Engineer: The target is an EthD domain-containing protein from Nocardiaceae: MEQGILYVTSRPSSREREAEYNEWYGLHLREVCAIPGFTGARRFAPVQDDGPYVAVYDIEAEDITEALAGLYAATAKEGQMQLSDSMQMDPPPTIRLLRLCGTHAVNR

The starting design is a 94-residue minibinder: DRDALRDALVERQFILGAAPRLSPGAADVFLLKIYEFMLRQLLEFIEEAPNPRRRERFEEIYEELTRQYERLMREIDRRYSPEEREEIFERFRR

Here is the predicted structure of the unmutated complex.
Amino acid sequence: MEQGILYVTSRPSSREREAEYNEWYGLHLREVCAIPGFTGARRFAPVQDDGPYVAVYDIEAEDITEALAGLYAATAKEGQMQLSDSMQMDPPPTIRLLRLCGTHAVNR
Amino acid sequence: DRDALRDALVERQFILGAAPRLSPGAADVFLLKIYEFMLRQLLEFIEEAPNPRRRERFEEIYEELTRQYERLMREIDRRYSPEEREEIFERFRR
């Protein structure tokens, strides 16, 4: 059993469409988490600069690359994933698949 | 058939909640960009694959998405005039 994340950065297409982008992304998180291997998601907005938004998807699977495979297959399949041009595609999002390699928890 | 594809793209955009509805040409530009993004990312995953099994899996996905991209290109060729296709590809290019 492998654990990892899909680390995604993206931006709204424009300031005017940022609210639309964030609303769509809320729905998008749920659609991604319906794909086998994805166990949760968190999104982060920039705090101190004009950086991108970050989505972090938790993955647990025998092979975490199969979760990524399922995501891309679902994205390509008509009617399976909601699409929005409120997400900037020039430049496009970035995606990294990462394996868990260490943990630490604060005891309270 | 053409109307069915157009209706499917409009329904997809409606579900996403986008305020302005995309025209069929605009939806095709958006889909071209999505396919290009996924294919570019898959090429990087293939190149950086840590073992032959993971490389082969990414190659299979790349091949399937390439077939779907080629189908979209053929539909664009069939659906639009040469002038309309030129406009679509100009908007698709970065």

How does it sit?

Analyst: Every structure and binding outcome here is computed, not measured. The binder mainly uses its second and third helices. Its Phe30 and Phe37 cover target loop residues around Met89, while its Met38, Leu42, Phe45, Phe58, Ile61 and Leu65 line the target helix running through Thr65, Leu68, Tyr72 and Ala76. Binder Arg54 and Arg57 form salt bridges nearby.

Engineer: Will L31K/L65V let the binder engage the target more strongly?

Analyst: No, predicted binding is about as strong, so the start remains the parent sequence. Binder Lys31 gains a salt bridge to target Glu78, while the shorter Val65 loses target Tyr72 and only grazes Ala76. The effects may cancel.

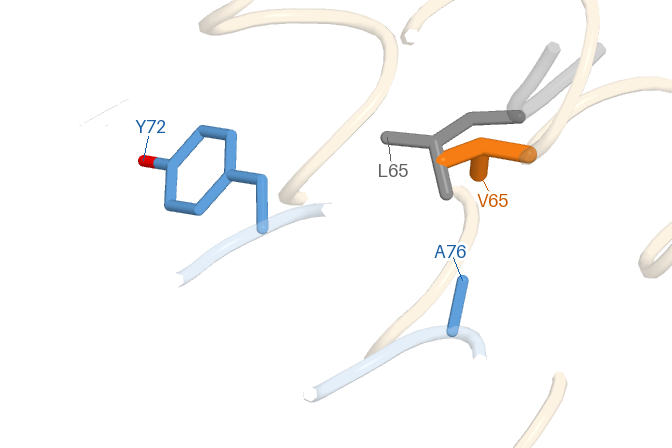
L65V near target Tyr72 and Ala76, with the old side chain gray, the new one orange and target residues blue. Throughout, dashed lines are the polar contacts of just the one model drawn; the text goes by what most predictions agree on, which may be fewer bonds.

Engineer: Can the A4T/M38Q mutant out-bind the parent sequence?

Analyst: Yes, it is predicted to, and both swaps carry forward. Binder Gln38 still rests on target Tyr72, and its amide adds a hydrogen bond to Thr75. The pose shifts, letting binder Gln41 bond to target Ile95's backbone and binder Glu48 pair with target Arg96. Position 4 makes no lasting contact, so M38Q is the likelier cause, though it is not isolated.

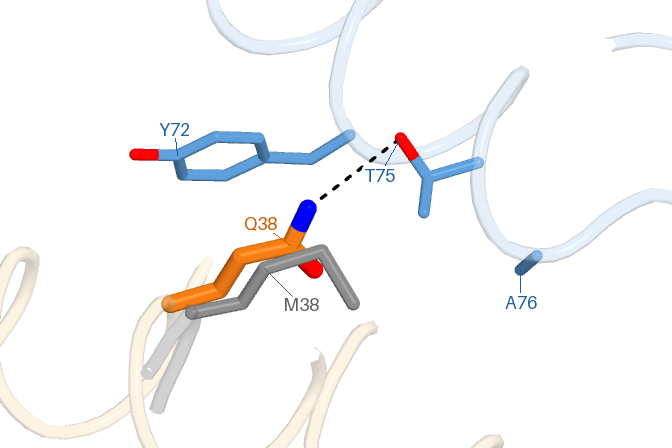
M38Q with target Tyr72, Thr75 and Ala76.

Engineer: Does Y35I/F37K hurt or help binding?

Analyst: It hurts in the prediction. On the second helix, position 35 loses target Ala76. Binder Phe37 covers target Met89, Pro92, Pro93 and Ile95, whereas lysine only brushes the prolines. That nonpolar patch probably suits a ring better than a charge.

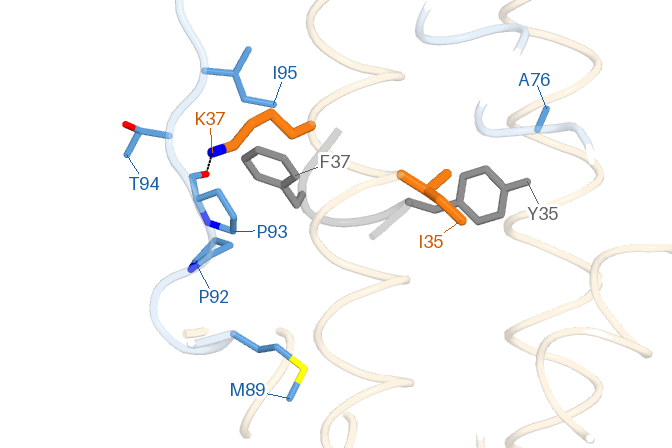
F37K and Y35I with target Ala76, Met89, Pro92, Pro93 and Ile95.

Engineer: How does I61V rate: helpful, harmful or neutral?

Analyst: Harmful to predicted binding. Ile61, on the binder's third helix, sits against target Ala69, and the mutant has no reliable pose. Valine, one carbon smaller, may underfill the space over that small alanine.

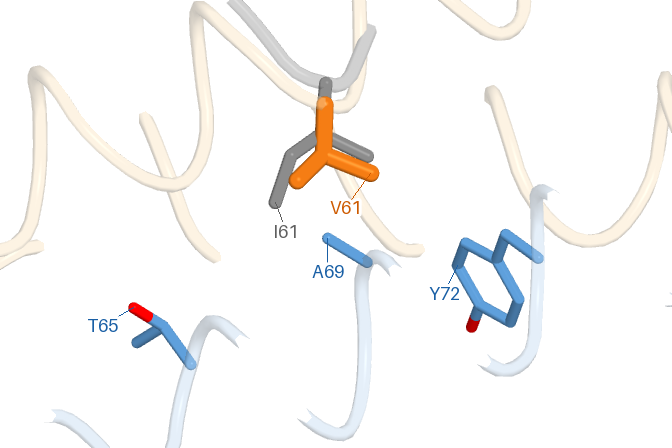
I61V, laid onto the earlier pose, with target Thr65, Ala69 and Tyr72.

Engineer: Could E48D give the binder a tighter hold?

Analyst: No, the modelled hold stays similar, and the parent sequence stands. The shorter acid on the second helix loses the salt bridge to target Arg96 and the pose shifts, so that bridge seems dispensable.

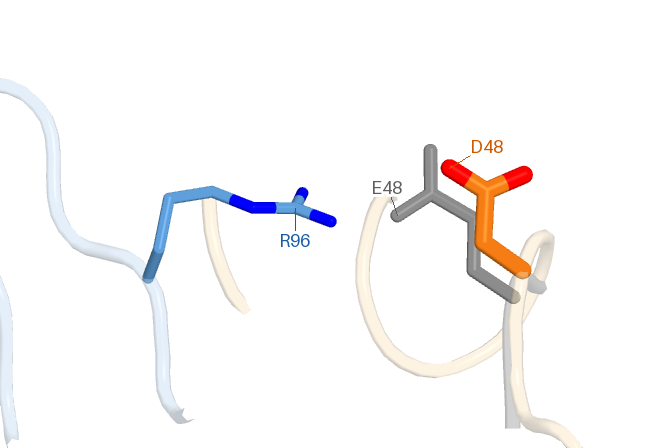
E48D with target Arg96.

Engineer: Is binding lower or higher after L31F/Y35L/R53F?

Analyst: Lower, as computed. In the parent sequence, binder Leu31 touches target Leu83, binder Tyr35 touches target Ala76, and binder Arg53 pairs with target Asp63. Phenylalanine cannot replace that charge, but without a dependable pose the blame stays unassigned.

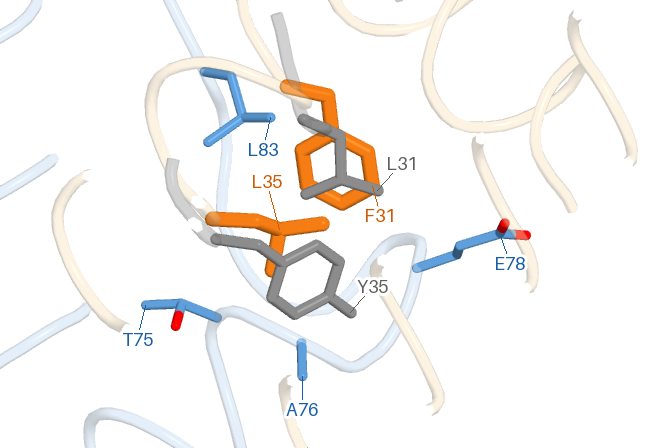
L31F and Y35L with target Thr75, Ala76, Glu78 and Leu83.

Engineer: Will E48R/I61R make the binder engage more strongly?

Analyst: No, far less strongly by prediction, with no trustworthy pose. Binder Arg48 could repel target Arg96, the glutamate's partner, while binder Arg61 puts a long, charged chain where isoleucine meets target Ala69. Either could contribute.

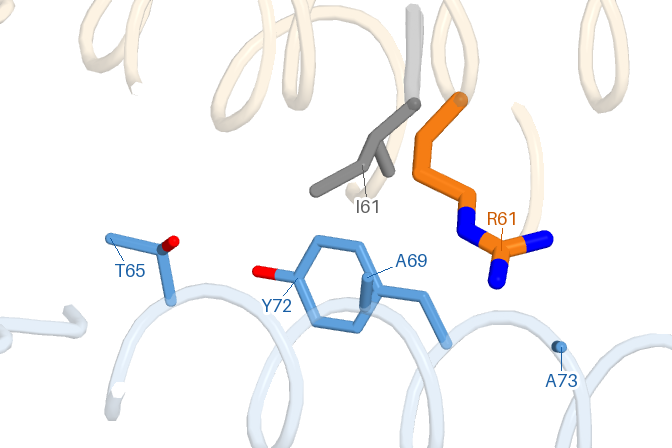
I61R with target Thr65, Ala69, Tyr72 and Ala73.

Engineer: Can the A26Q mutant out-bind the parent sequence?

Analyst: Yes, in the prediction it can, and it becomes the parent sequence. Neither residue at this second-helix position steadily touches the target. The only new encounter puts binder Arg21 near target Arg17, two like charges, so the contacts do not explain the gain.

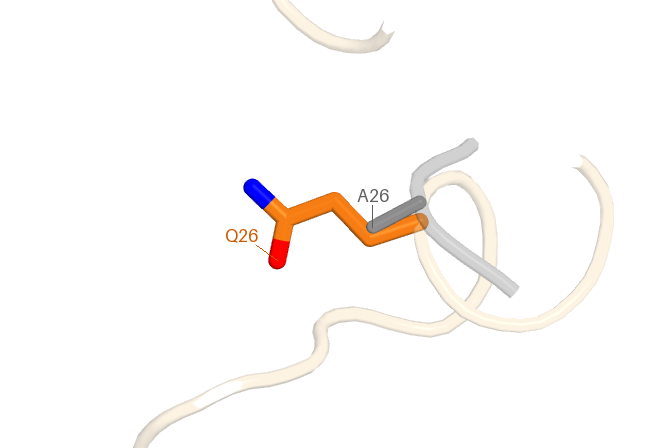
A26Q, with no target residue close enough to draw.

Engineer: Does L22Y/L65F hurt or help?

Analyst: It hurts predicted binding badly. In a binder loop, Tyr22 keeps leucine's contact with target Asp85 and adds a hydrogen bond, while binder Phe65 presses more fully on target Tyr72. Yet the pose shifts, and binder Phe45 leaves target Arg96. The bulkier rings may disturb the wider fit.

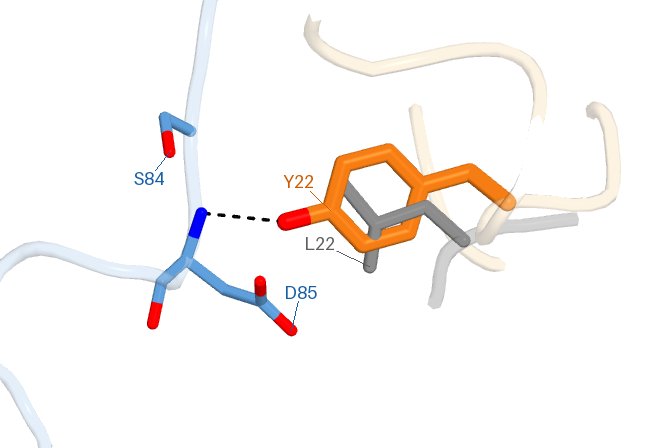
L22Y with target Ser84 and Asp85.

Engineer: Rate R12Q/L16R: helps, hurts or neutral?

Analyst: It helps, as modelled, and both first-helix swaps are kept. Position 12 gives up target Gln82. Binder Leu16 skims target Glu23, Leu27 and Gln82, whereas arginine skims only Glu23. Opposite charges may help there, but no salt bridge appears, so the reason is uncertain.

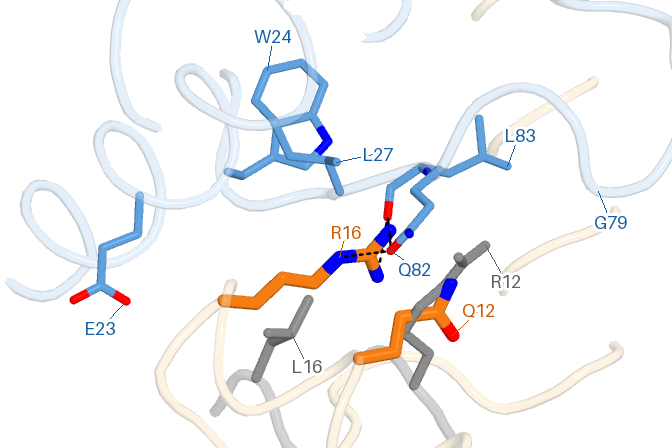
L16R and R12Q with target Glu23, Leu27 and Gln82.

Engineer: Could D3M/S23L tighten the hold?

Analyst: No, the expected hold is far looser. Neither position, in the first helix and a loop respectively, has a stable target contact before or after. The pose moves, separating binder Leu22, Phe45 and Arg53 from target Asp85, Arg96 and Asp63, so the damage is probably indirect.

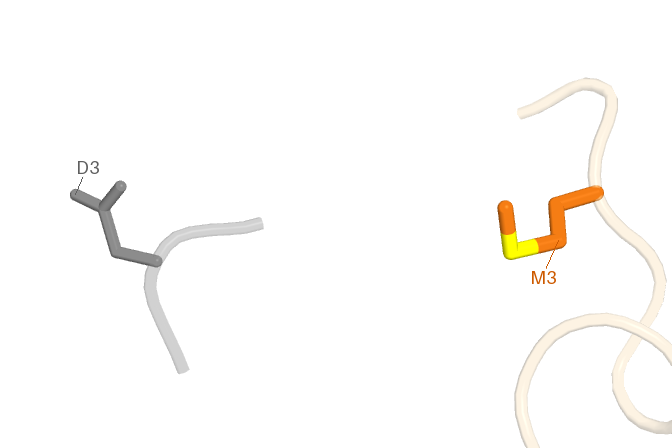
D3M, with the old binder laid onto the new pose and no target residue within range.

Engineer: Is binding lower or higher after L42H/F58V?

Analyst: Much lower in the prediction, and the mutant cannot be placed reliably. Binder Leu42 lies against target Tyr72, and binder Phe58 against target Thr65 and Leu97. A more polar histidine and a much smaller valine plausibly undo that packing.

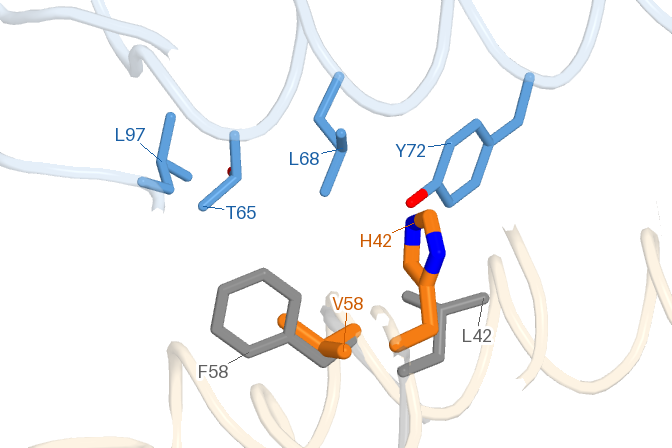
F58V and L42H, laid onto the earlier pose, with target Thr65, Leu68, Tyr72 and Leu97.

Engineer: Will Y69F let the binder engage more strongly?

Analyst: No, less strongly, as computed. This third-helix position has no persistent target contact with or without its hydroxyl. Elsewhere, binder Arg91 loses a salt bridge to target Asp85, but other packing is gained, leaving no clear explanation.

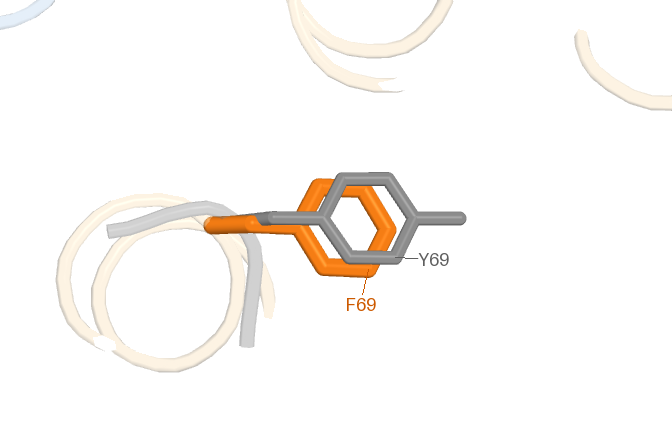
Y69F, with no target residue near enough to show.

Engineer: Can Q41D/E90R out-bind the parent sequence?

Analyst: No, it is predicted to fall short. Binder Gln41 touches target Ile95 and hydrogen-bonds to its backbone. Aspartate, shorter and lacking an amide donor, does neither, and binder Phe45 also slips off target Ile95 and Arg96. Position 90, on the fourth helix, makes no steady contact, so Q41D is the likelier cause.

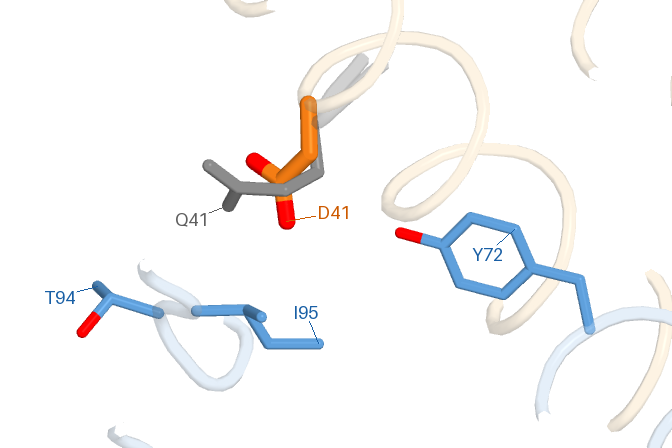
Q41D with target Tyr72, Thr94 and Ile95.

Engineer: Say whether D1N/Q38N/F45L hurts or helps.

Analyst: It greatly hurts modelled binding. Binder Asn38 keeps target Tyr72 but loses the hydrogen bond to Thr75. Binder Leu45 keeps target Leu68 but trades Ile95 and Arg96 for Tyr72 as the pose shifts. Position 1 stays off the interface, so shorter reach on the second helix may be responsible.

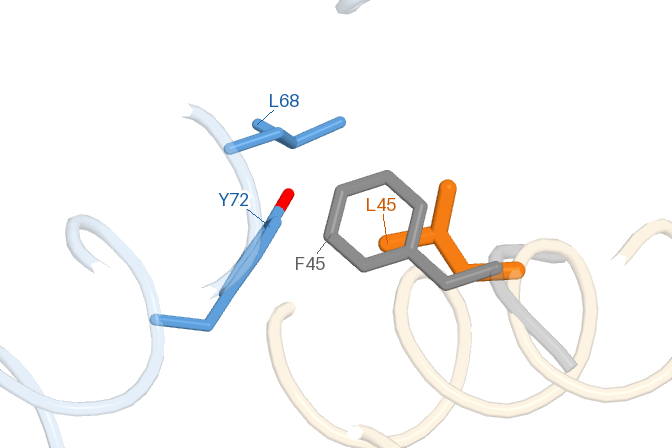
F45L with target Leu68 and Tyr72, the old binder laid onto the new pose.

Engineer: How does R2N/F30M/L65N rate?

Analyst: It helps predicted binding, and all three swaps join the parent sequence. Binder Phe30 touches target Leu83, Ser84, Asp85 and Met89, while methionine keeps only Asp85. However, binder Leu22 and Lys33 pick up target Leu83 and Met89, perhaps given room by the flexible methionine. Position 65 still grazes target Tyr72, and position 2 has no regular partner. No single swap can be credited.

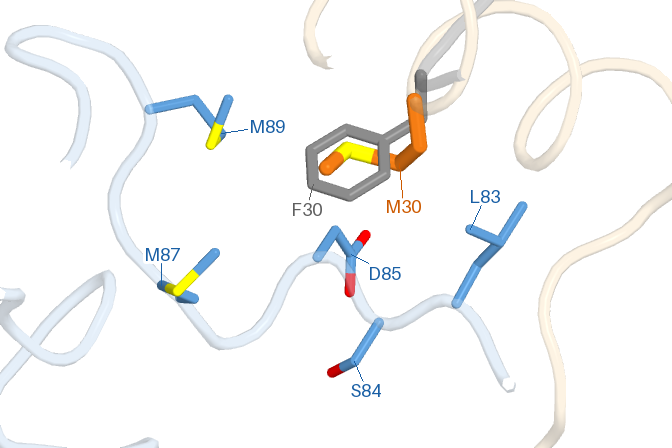
F30M with target Leu83, Ser84, Asp85 and Met89.

Engineer: Could E48D give this parent sequence a tighter hold?

Analyst: No, the computed hold is again similar, so binder Glu48 stays. Aspartate once more loses target Arg96, suggesting that this bridge adds little.

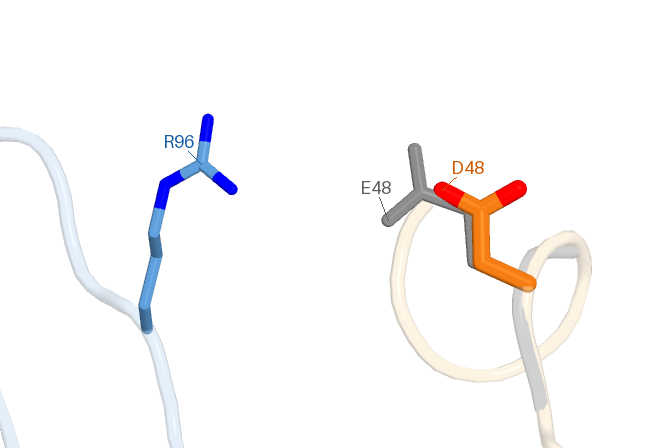
E48D beside target Arg96.

Engineer: Which design is best overall?

Analyst: The one carrying R2N/A4T/R12Q/L16R/A26Q/F30M/M38Q/L65N, predicted to bind far better than the start, with a confidently modelled interface: DNDTLRDALVEQQFIRGAAPRLSPGQADVMLLKIYEFQLRQLLEFIEEAPNPRRRERFEEIYEENTRQYERLMREIDRRYSPEEREEIFERFRR

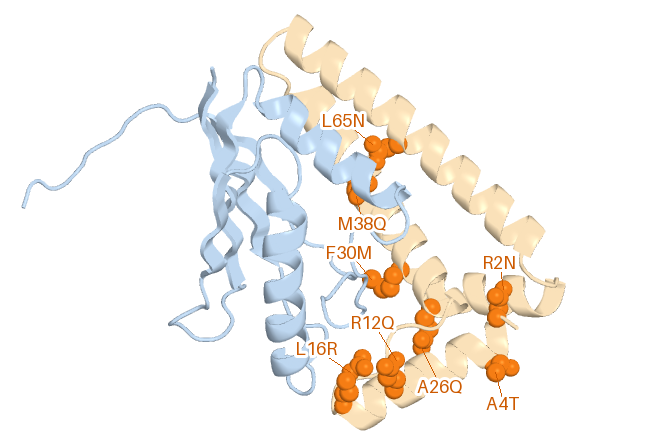
The final complex, with the target pale blue, the binder pale orange and side chains changed from the start as orange spheres.

Engineer: What does this target want from a binder?

Analyst: The predictions favor a nonpolar face on the second and third helices. That means aromatic rings at 37, over target Pro92, Pro93 and Ile95, and at 45 and 58, around target Leu68, plus leucine at 42 against target Tyr72 and isoleucine at 61 against target Ala69. Of these, only position 61 is tested alone.

They also favor glutamine at 38 to reach target Thr75, and probably at 41, although its backbone bond is absent from the final interface. Binder Arg54 complements target Glu2 and Asp63, and binder Arg57 complements target Glu66. Position 48 accepts either acid, 30 accepts methionine, and 65 accepts asparagine.

The predictions argue against shrinking or charging the central nonpolar residues, shortening those glutamines, or adding rings at 22 and 65 together. They also favor keeping binder Gln26 and Tyr69, even though neither steadily touches the target.